Nanobody design against an acyl carrier protein from Bradyrhizobium

Target acyl carrier protein: MTDVRQGIVDIIKKVVKSASPVGQDADKSLLAGDLDSLDFASVLMAIEDEFDVSLQDVEIDDINTINKLADHVVRTKKTN

Starting nanobody, numbered sequentially along the chain: EVQLVESGGGLVQAGGSLRLSCVASGIILSRSINAWYRQPPGNERDWVATIAYGMIEYADSVKGRFTVSRDNAKNTLYLQMNSLEPEDTATYYCWDMRNDIWGQGTLVTVSS

Folding the sequences together gives this model.
Amino acid sequence: MTDVRQGIVDIIKKVVKSASPVGQDADKSLLAGDLDSLDFASVLMAIEDEFDVSLQDVEIDDINTINKLADHVVRTKKTN
Amino acid sequence: EVQLVESGGGLVQAGGSLRLSCVASGIILSRSINAWYRQPPGNERDWVATIAYGMIEYADSVKGRFTVSRDNAKNTLYLQMNSLEPEDTATYYCWDMRNDIWGQGTLVTVSS
């Protein structure tokens, strides 16, 4: 989990210029004022590329925090 | 061959409706961020709508009248245009952000 979580944090920092809140609370919604929807979509696309997973059919509420994203990536990789 | 092909444009009276389609080949729309843009005659290409990961956004000028959707099984992006106005007259393009490709465009003309 640590490697996947850290990878997600690194992607967010790379994609978003003002990423100072990233990693401060891994259970905080990323859409609660830190990222607009296009930034969030760009982060998801980069996560798909990094981890070779699909996030298009996943409910946003299931992937809207760093911890939820990491959990989902781990589960999705196991189904491959 | 990677391409996007728009269709469904035509001449329509003000207040009418049209549905545009954008069929993708050689790429998977659901792996990307997709958008509709339009270019009015003699003007720059303007953003209309975006669909990304279950998030949908519209330009203020079309909100409430236009609906974007995507059929992943058919690899097709749609734009439903209702309550059309003469200022909606433009060539409409679909765009795929991941591959940075555009379709050829489909002309919509709204007469008063």

All structures and binding effects described here were computed, and none was measured.

1. The first candidate carried Y53K in CDR2 of the nanobody, and predicted binding was reduced. Y53 had rested against target A41, L44, M45, E48, L55 and Q56, and had hydrogen bonded to E48. With lysine there, the complex could not be modelled reliably. A positive charge might seem a good match for target E48, but much of this patch is nonpolar, and a thin, flexible chain probably could not substitute for the ring. The starting sequence remained the working design.

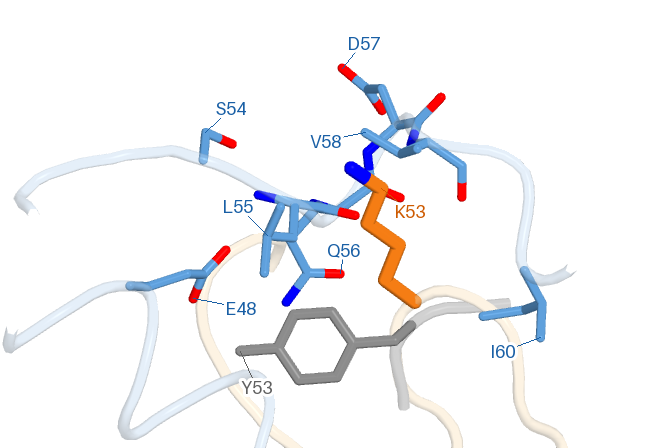
Y53K laid over the starting pose near target E48, L55 and Q56, with the old side chain in gray, the new one in orange and target residues in blue. Throughout, dashed lines are the polar contacts of just the one model drawn; the discussion ignores those that don't recur across predictions.

2. E57D, also in CDR2, left predicted binding unchanged. The nanobody's glutamate had hydrogen bonded to target S37, whereas the shorter aspartate only grazed it. That bond apparently contributed little in this setting, and the replacement was not kept.

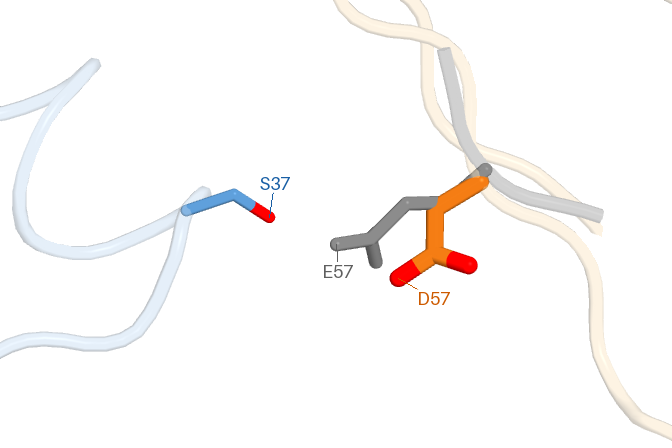
E57D beside target S37.

3. With R31K in CDR1, the candidate ranked level with the working design. Arginine had made only glancing contact with target M45, E48, D49, V53 and Q56, and lysine brushed just E48 and Q56. The positive charge was preserved and neither side chain was firmly engaged, which may explain why the exchange mattered so little.

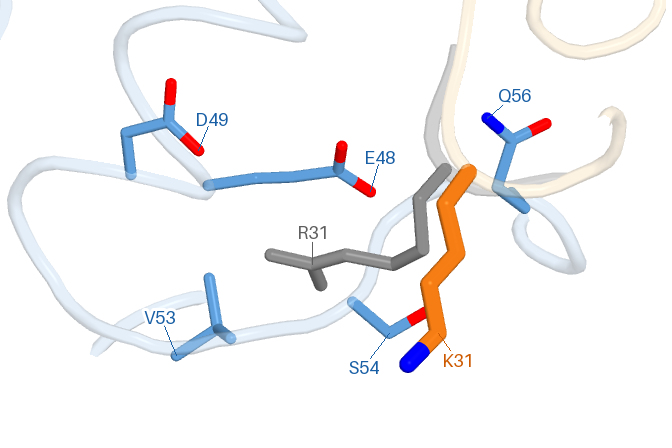
R31K with target E48, D49, V53, S54 and Q56.

4. A candidate combining R31Y in CDR1 with Y53T, M55V and E57T in CDR2 was expected to be a weaker binder. No dependable arrangement of the complex emerged. The replacements removed the ring at 53, the methionine that lay against target S37, F40 and A41, and the glutamate that bonded to target S37. Short, branched side chains may have been unable to reach those surfaces, though no single replacement could be blamed.

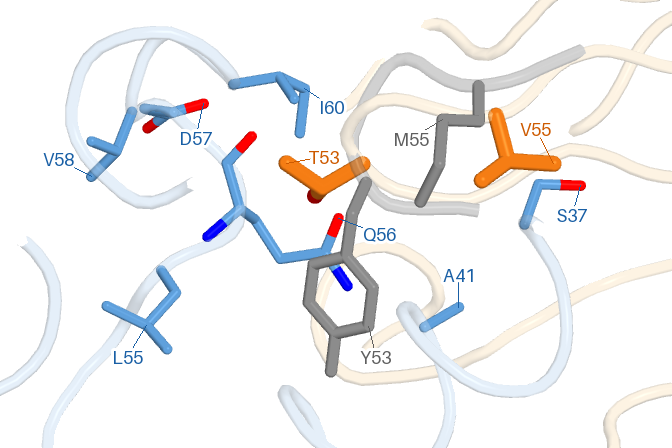
Y53T and M55V laid over the starting pose near target S37, A41, L55 and Q56.

5. S32T in CDR1 made no appreciable difference to predicted binding. Serine had lightly touched target M45 and Q56, and threonine lightly touched M45 alone. The added methyl group found no close packing, and the starting sequence was still the working design.

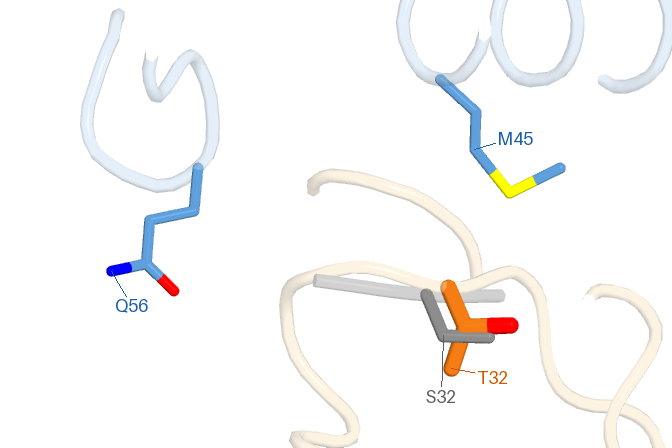
S32T near target M45 and Q56.

6. The next candidate brought together I33V in CDR1 and Y53F, G54K and E57D in CDR2, and predicted binding improved. F53 covered the same target residues as the tyrosine had, without the hydrogen bond to E48. Where glycine had made no lasting contact, K54 reached target D57 and E59 and formed a salt bridge with E59. V33 kept target A41 but let go of L38, while the nanobody's D57 both bonded to and sat against target S37. Elsewhere, nanobody M97 gained contact with target S42, and nanobody S30 and R70 lost their hydrogen bonds to target Q56.

The new charge pair on an acidic target loop was a plausible source of the gain, but it was never tested alone. This candidate became the working design, with all four replacements.

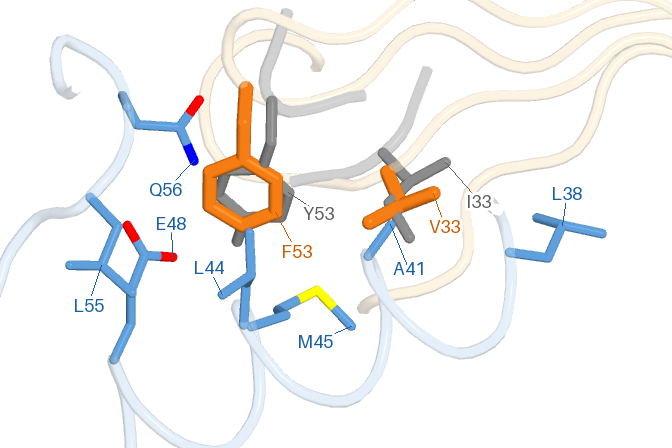
Y53F and I33V with target L38, A41, L44, M45, E48, L55 and Q56.

7. S30D in CDR1 ranked higher than the working design. Serine had only skimmed target Q56, and aspartate made no persistent target contact at all. The visible gain was next door, where nanobody R31 now hydrogen bonded to target S54 and lay against Q56. The aspartate may have helped indirectly by changing how the loop sat. It was carried forward.

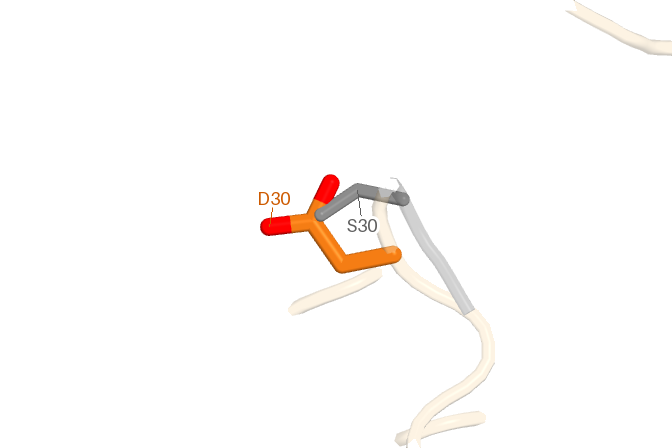
S30D, with no target residue near enough to be drawn.

8. R31K was tried again in this new setting, and predicted binding held steady. The arginine's hydrogen bond to target S54 gave way to a backbone hydrogen bond with target Q56, and both side chains rested on Q56. This looked like an even trade, so the working design kept R31.

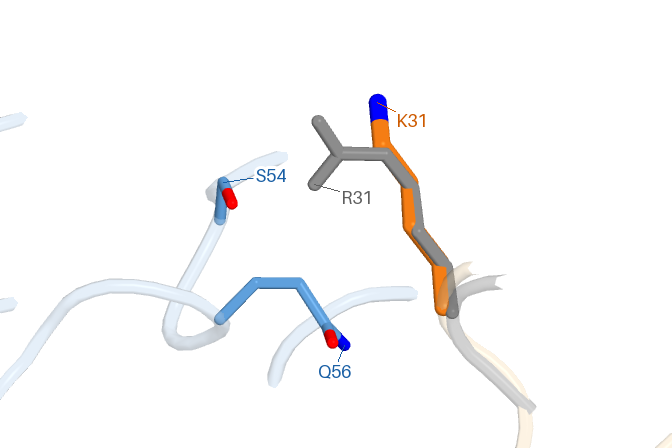
R31K beside target S54 and Q56.

9. M55L in CDR2 was expected neither to help nor to hurt. Methionine had spanned target S37, F40, A41 and I60. Leucine retained S37 and I60 but lost the others, while nanobody K54 picked up target I60. The position appeared to tolerate another nonpolar side chain of similar size, but M55 stayed.

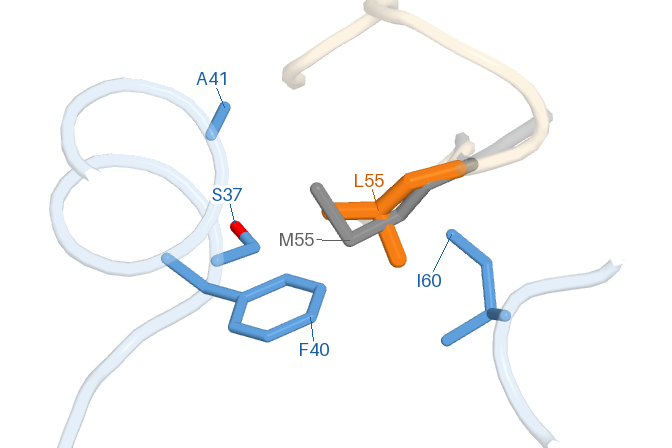
M55L with target S37, F40, A41 and I60.

10. Predicted binding fell when R31I in CDR1, F53Y and D57E in CDR2, and R98N in CDR3 were made together. N98 still touched target M45 but lacked the arginine's salt bridge to target D49. I31 kept target Q56, adding a backbone hydrogen bond there but losing the bond to S54, and E57 touched target S37 without bonding to it. Y53 added hydrogen bonds to target E48 and the backbone of M45. Nanobody T50 also gained a bond and contact with target S37, and nanobody M55 traded target A41 for L31.

The new hydrogen bonds were therefore not enough. Removing two positive charges from a binder facing an acidic target may have been costly, although the effects could not be separated. None of these replacements was kept.

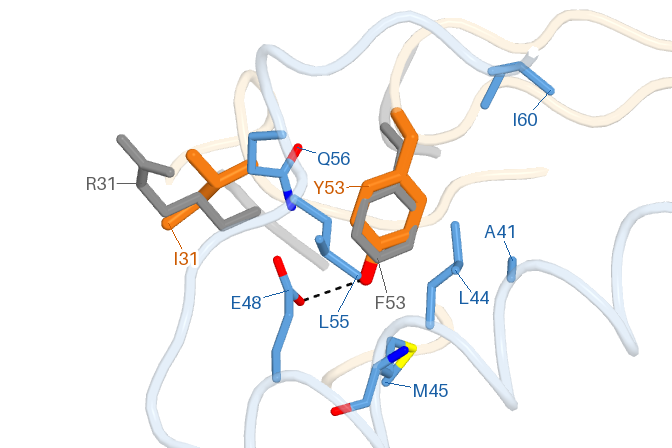
F53Y and R31I with target A41, L44, M45, E48, L55 and Q56.

11. R31K in CDR1, T50V in CDR2 and N99H in CDR3 together gave a candidate expected to be a stronger binder. K31 again made the backbone hydrogen bond with target Q56 and lay against it. V50 sat on target L38 as threonine had, and position 99 made no sustained target contact before or after. Nanobody R98 gained a salt bridge to target E48 alongside the one to D49.

Since R31K alone had been neutral in the same background, the gain probably needed at least one of the other replacements. Valine exchanges threonine's hydroxyl for a methyl group, which should suit a leucine neighbor, and H99 might have influenced the adjacent arginine. All three entered the working design.

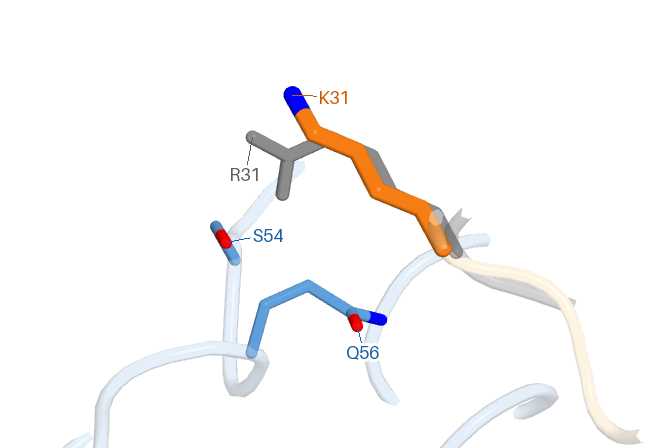
R31K next to target S54 and Q56.

12. The candidate with D100N in CDR3 ranked about the same as the working design and was set aside. Neither side chain had a stable contact with the target. Removing a negative charge away from the interface brought no evident benefit, even against an acidic partner.

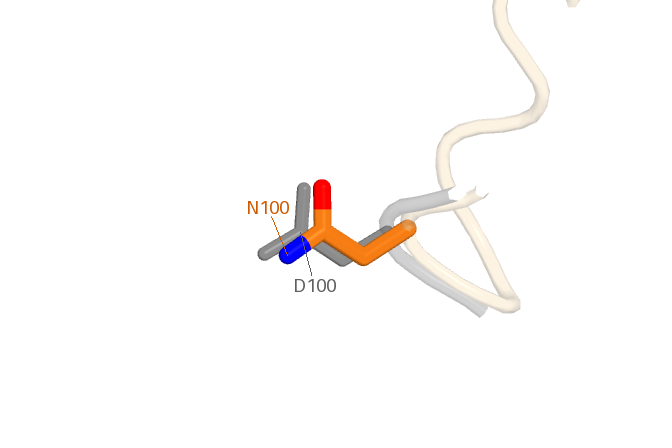
D100N, with no target residue within drawing range.

13. A52G and F53G in CDR2, combined with R98Q in CDR3, sharply reduced predicted binding. The modelling gave no trustworthy placement for the nanobody. A52 had merely brushed target A41, but F53 had filled the patch around target L44, M45 and L55, and R98 had paired with target E48 and D49. Losing the ring and the charge together was the likely cause, and adjacent glycines may also have loosened the loop.

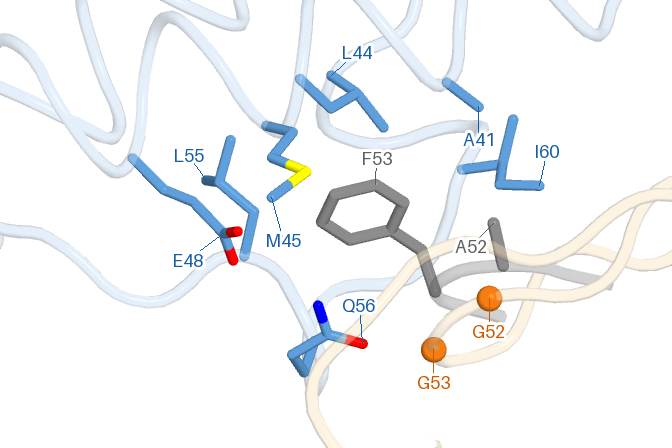
F53G and A52G with target A41, L44, M45, E48 and L55.

14. A35D, at the end of CDR1, was expected to hurt binding. Alanine and aspartate both made only marginal contact with target L38, and nanobody K54 lost a contact with target V58. These small changes did not clearly explain the result. A carboxylate in a probably sheltered position near a leucine could be poorly solvated. The working design retained A35.

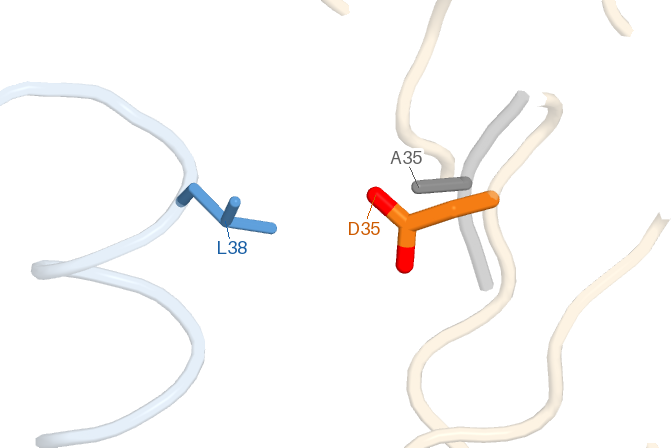
A35D beside target L38.

15. A candidate with A52F and D57F in CDR2 and R98G in CDR3 ranked lower. The new rings did find partners: F52 met target L44 and M45, and F57 met target S37, F40 and I60, though without the hydrogen bond to S37. G98 lost the salt bridges and hardly reached target M45. The whole nanobody shifted, bringing its W47 onto target S37 and its M55 onto target L44, while its K31 left target Q56 and its F53 left target A41. The added nonpolar contact apparently did not make up for what was lost, and the candidate was dropped.

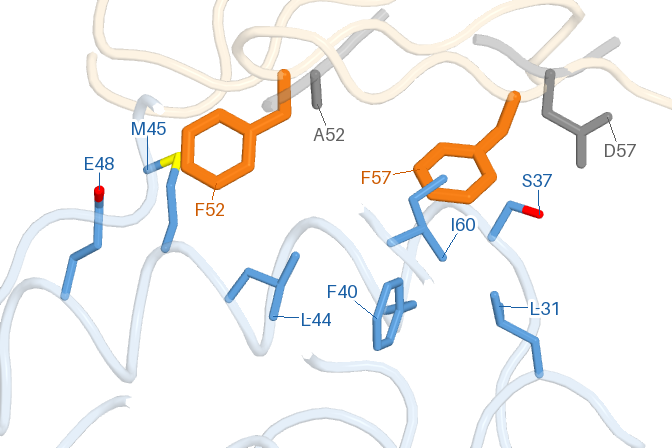
D57F and A52F with target S37, F40, L44, M45 and I60.

16. With K31R in CDR1, V50T and F53W in CDR2, and R98G in CDR3, predicted binding was greatly reduced. The binding mode was too uncertain to assign new contacts. R31 and T50 had both been present in earlier working designs, so suspicion fell mainly on the other replacements. Tryptophan may have been too bulky for the site F53 occupied, and glycine could not pair with target E48 or D49.

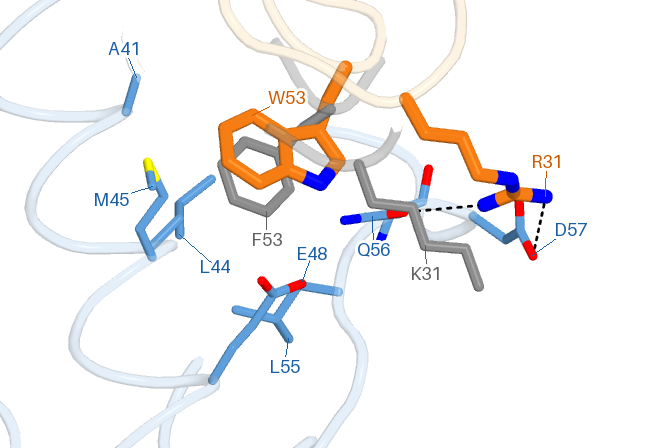
F53W and K31R with target L44, M45, E48, L55 and Q56.

17. V33A in CDR1 together with A52G, F53Y and D57I in CDR2 ranked far lower than the working design. No convincing complex was obtained, even with R98 intact. V33 had lain against target A41 and M45, which alanine would struggle to reach, and isoleucine could not reproduce the aspartate's hydrogen bond to target S37. Tyrosine at 53 had fitted in the starting design, so it was unlikely to be the whole explanation.

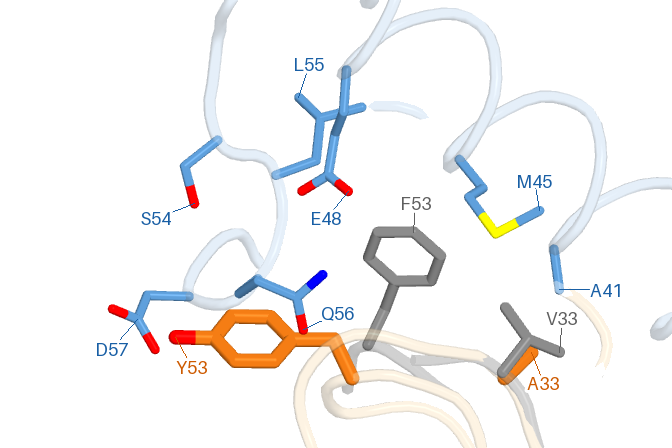
F53Y and V33A laid over the working design's pose near target A41, M45, E48, L55 and Q56.

The best design overall was candidate 11: EVQLVESGGGLVQAGGSLRLSCVASGIILDKSVNAWYRQPPGNERDWVAVIAFKMIDYADSVKGRFTVSRDNAKNTLYLQMNSLEPEDTATYYCWDMRHDIWGQGTLVTVSS

It carried S30D, R31K, I33V, T50V, Y53F, G54K, E57D and N99H. It ranked far higher than the starting nanobody, and its predicted interface was of moderate confidence.

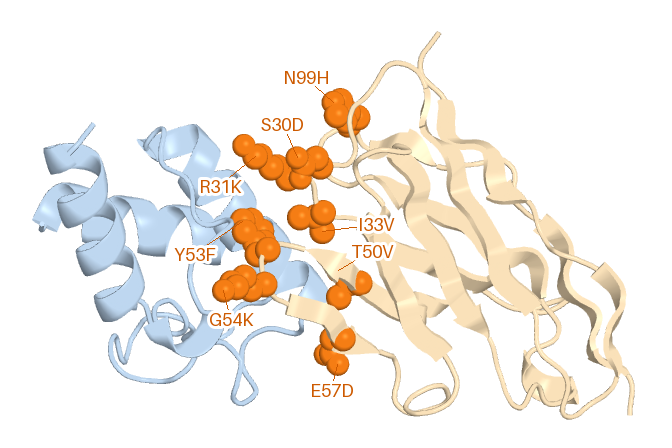
The final complex, with the target in pale blue, the nanobody in pale orange and side chains that differ from the start as orange spheres.

For this target, the predictions favored a nonpolar center bordered by positive charges. Nanobody position 53 suited phenylalanine, or the original tyrosine, against target A41, L44, M45 and L55. Around it, nanobody V33, V50, W95 and M97 covered target L38, A41, S42 and M45, and methionine or leucine at 55 reached target S37 and I60. At the edges, the best design paired its R98 with target E48 and D49 and its K54 with target E59, although neither pairing was tested in isolation. Lysine or arginine served at 31 beside target Q56, a small polar aspartate fitted at 57 beside target S37, and aspartate at 30 seemed to help indirectly.

The predictions argued against lysine at 53 and aspartate at 35. Less directly, since these came in combinations, they disfavored very small residues or tryptophan at 53, loss of the arginine at 98, and glycine or a bulky ring at 52. Extra hydrogen bonds or aromatic contacts did not raise predicted binding in candidates that also gave up the salt bridges from position 98.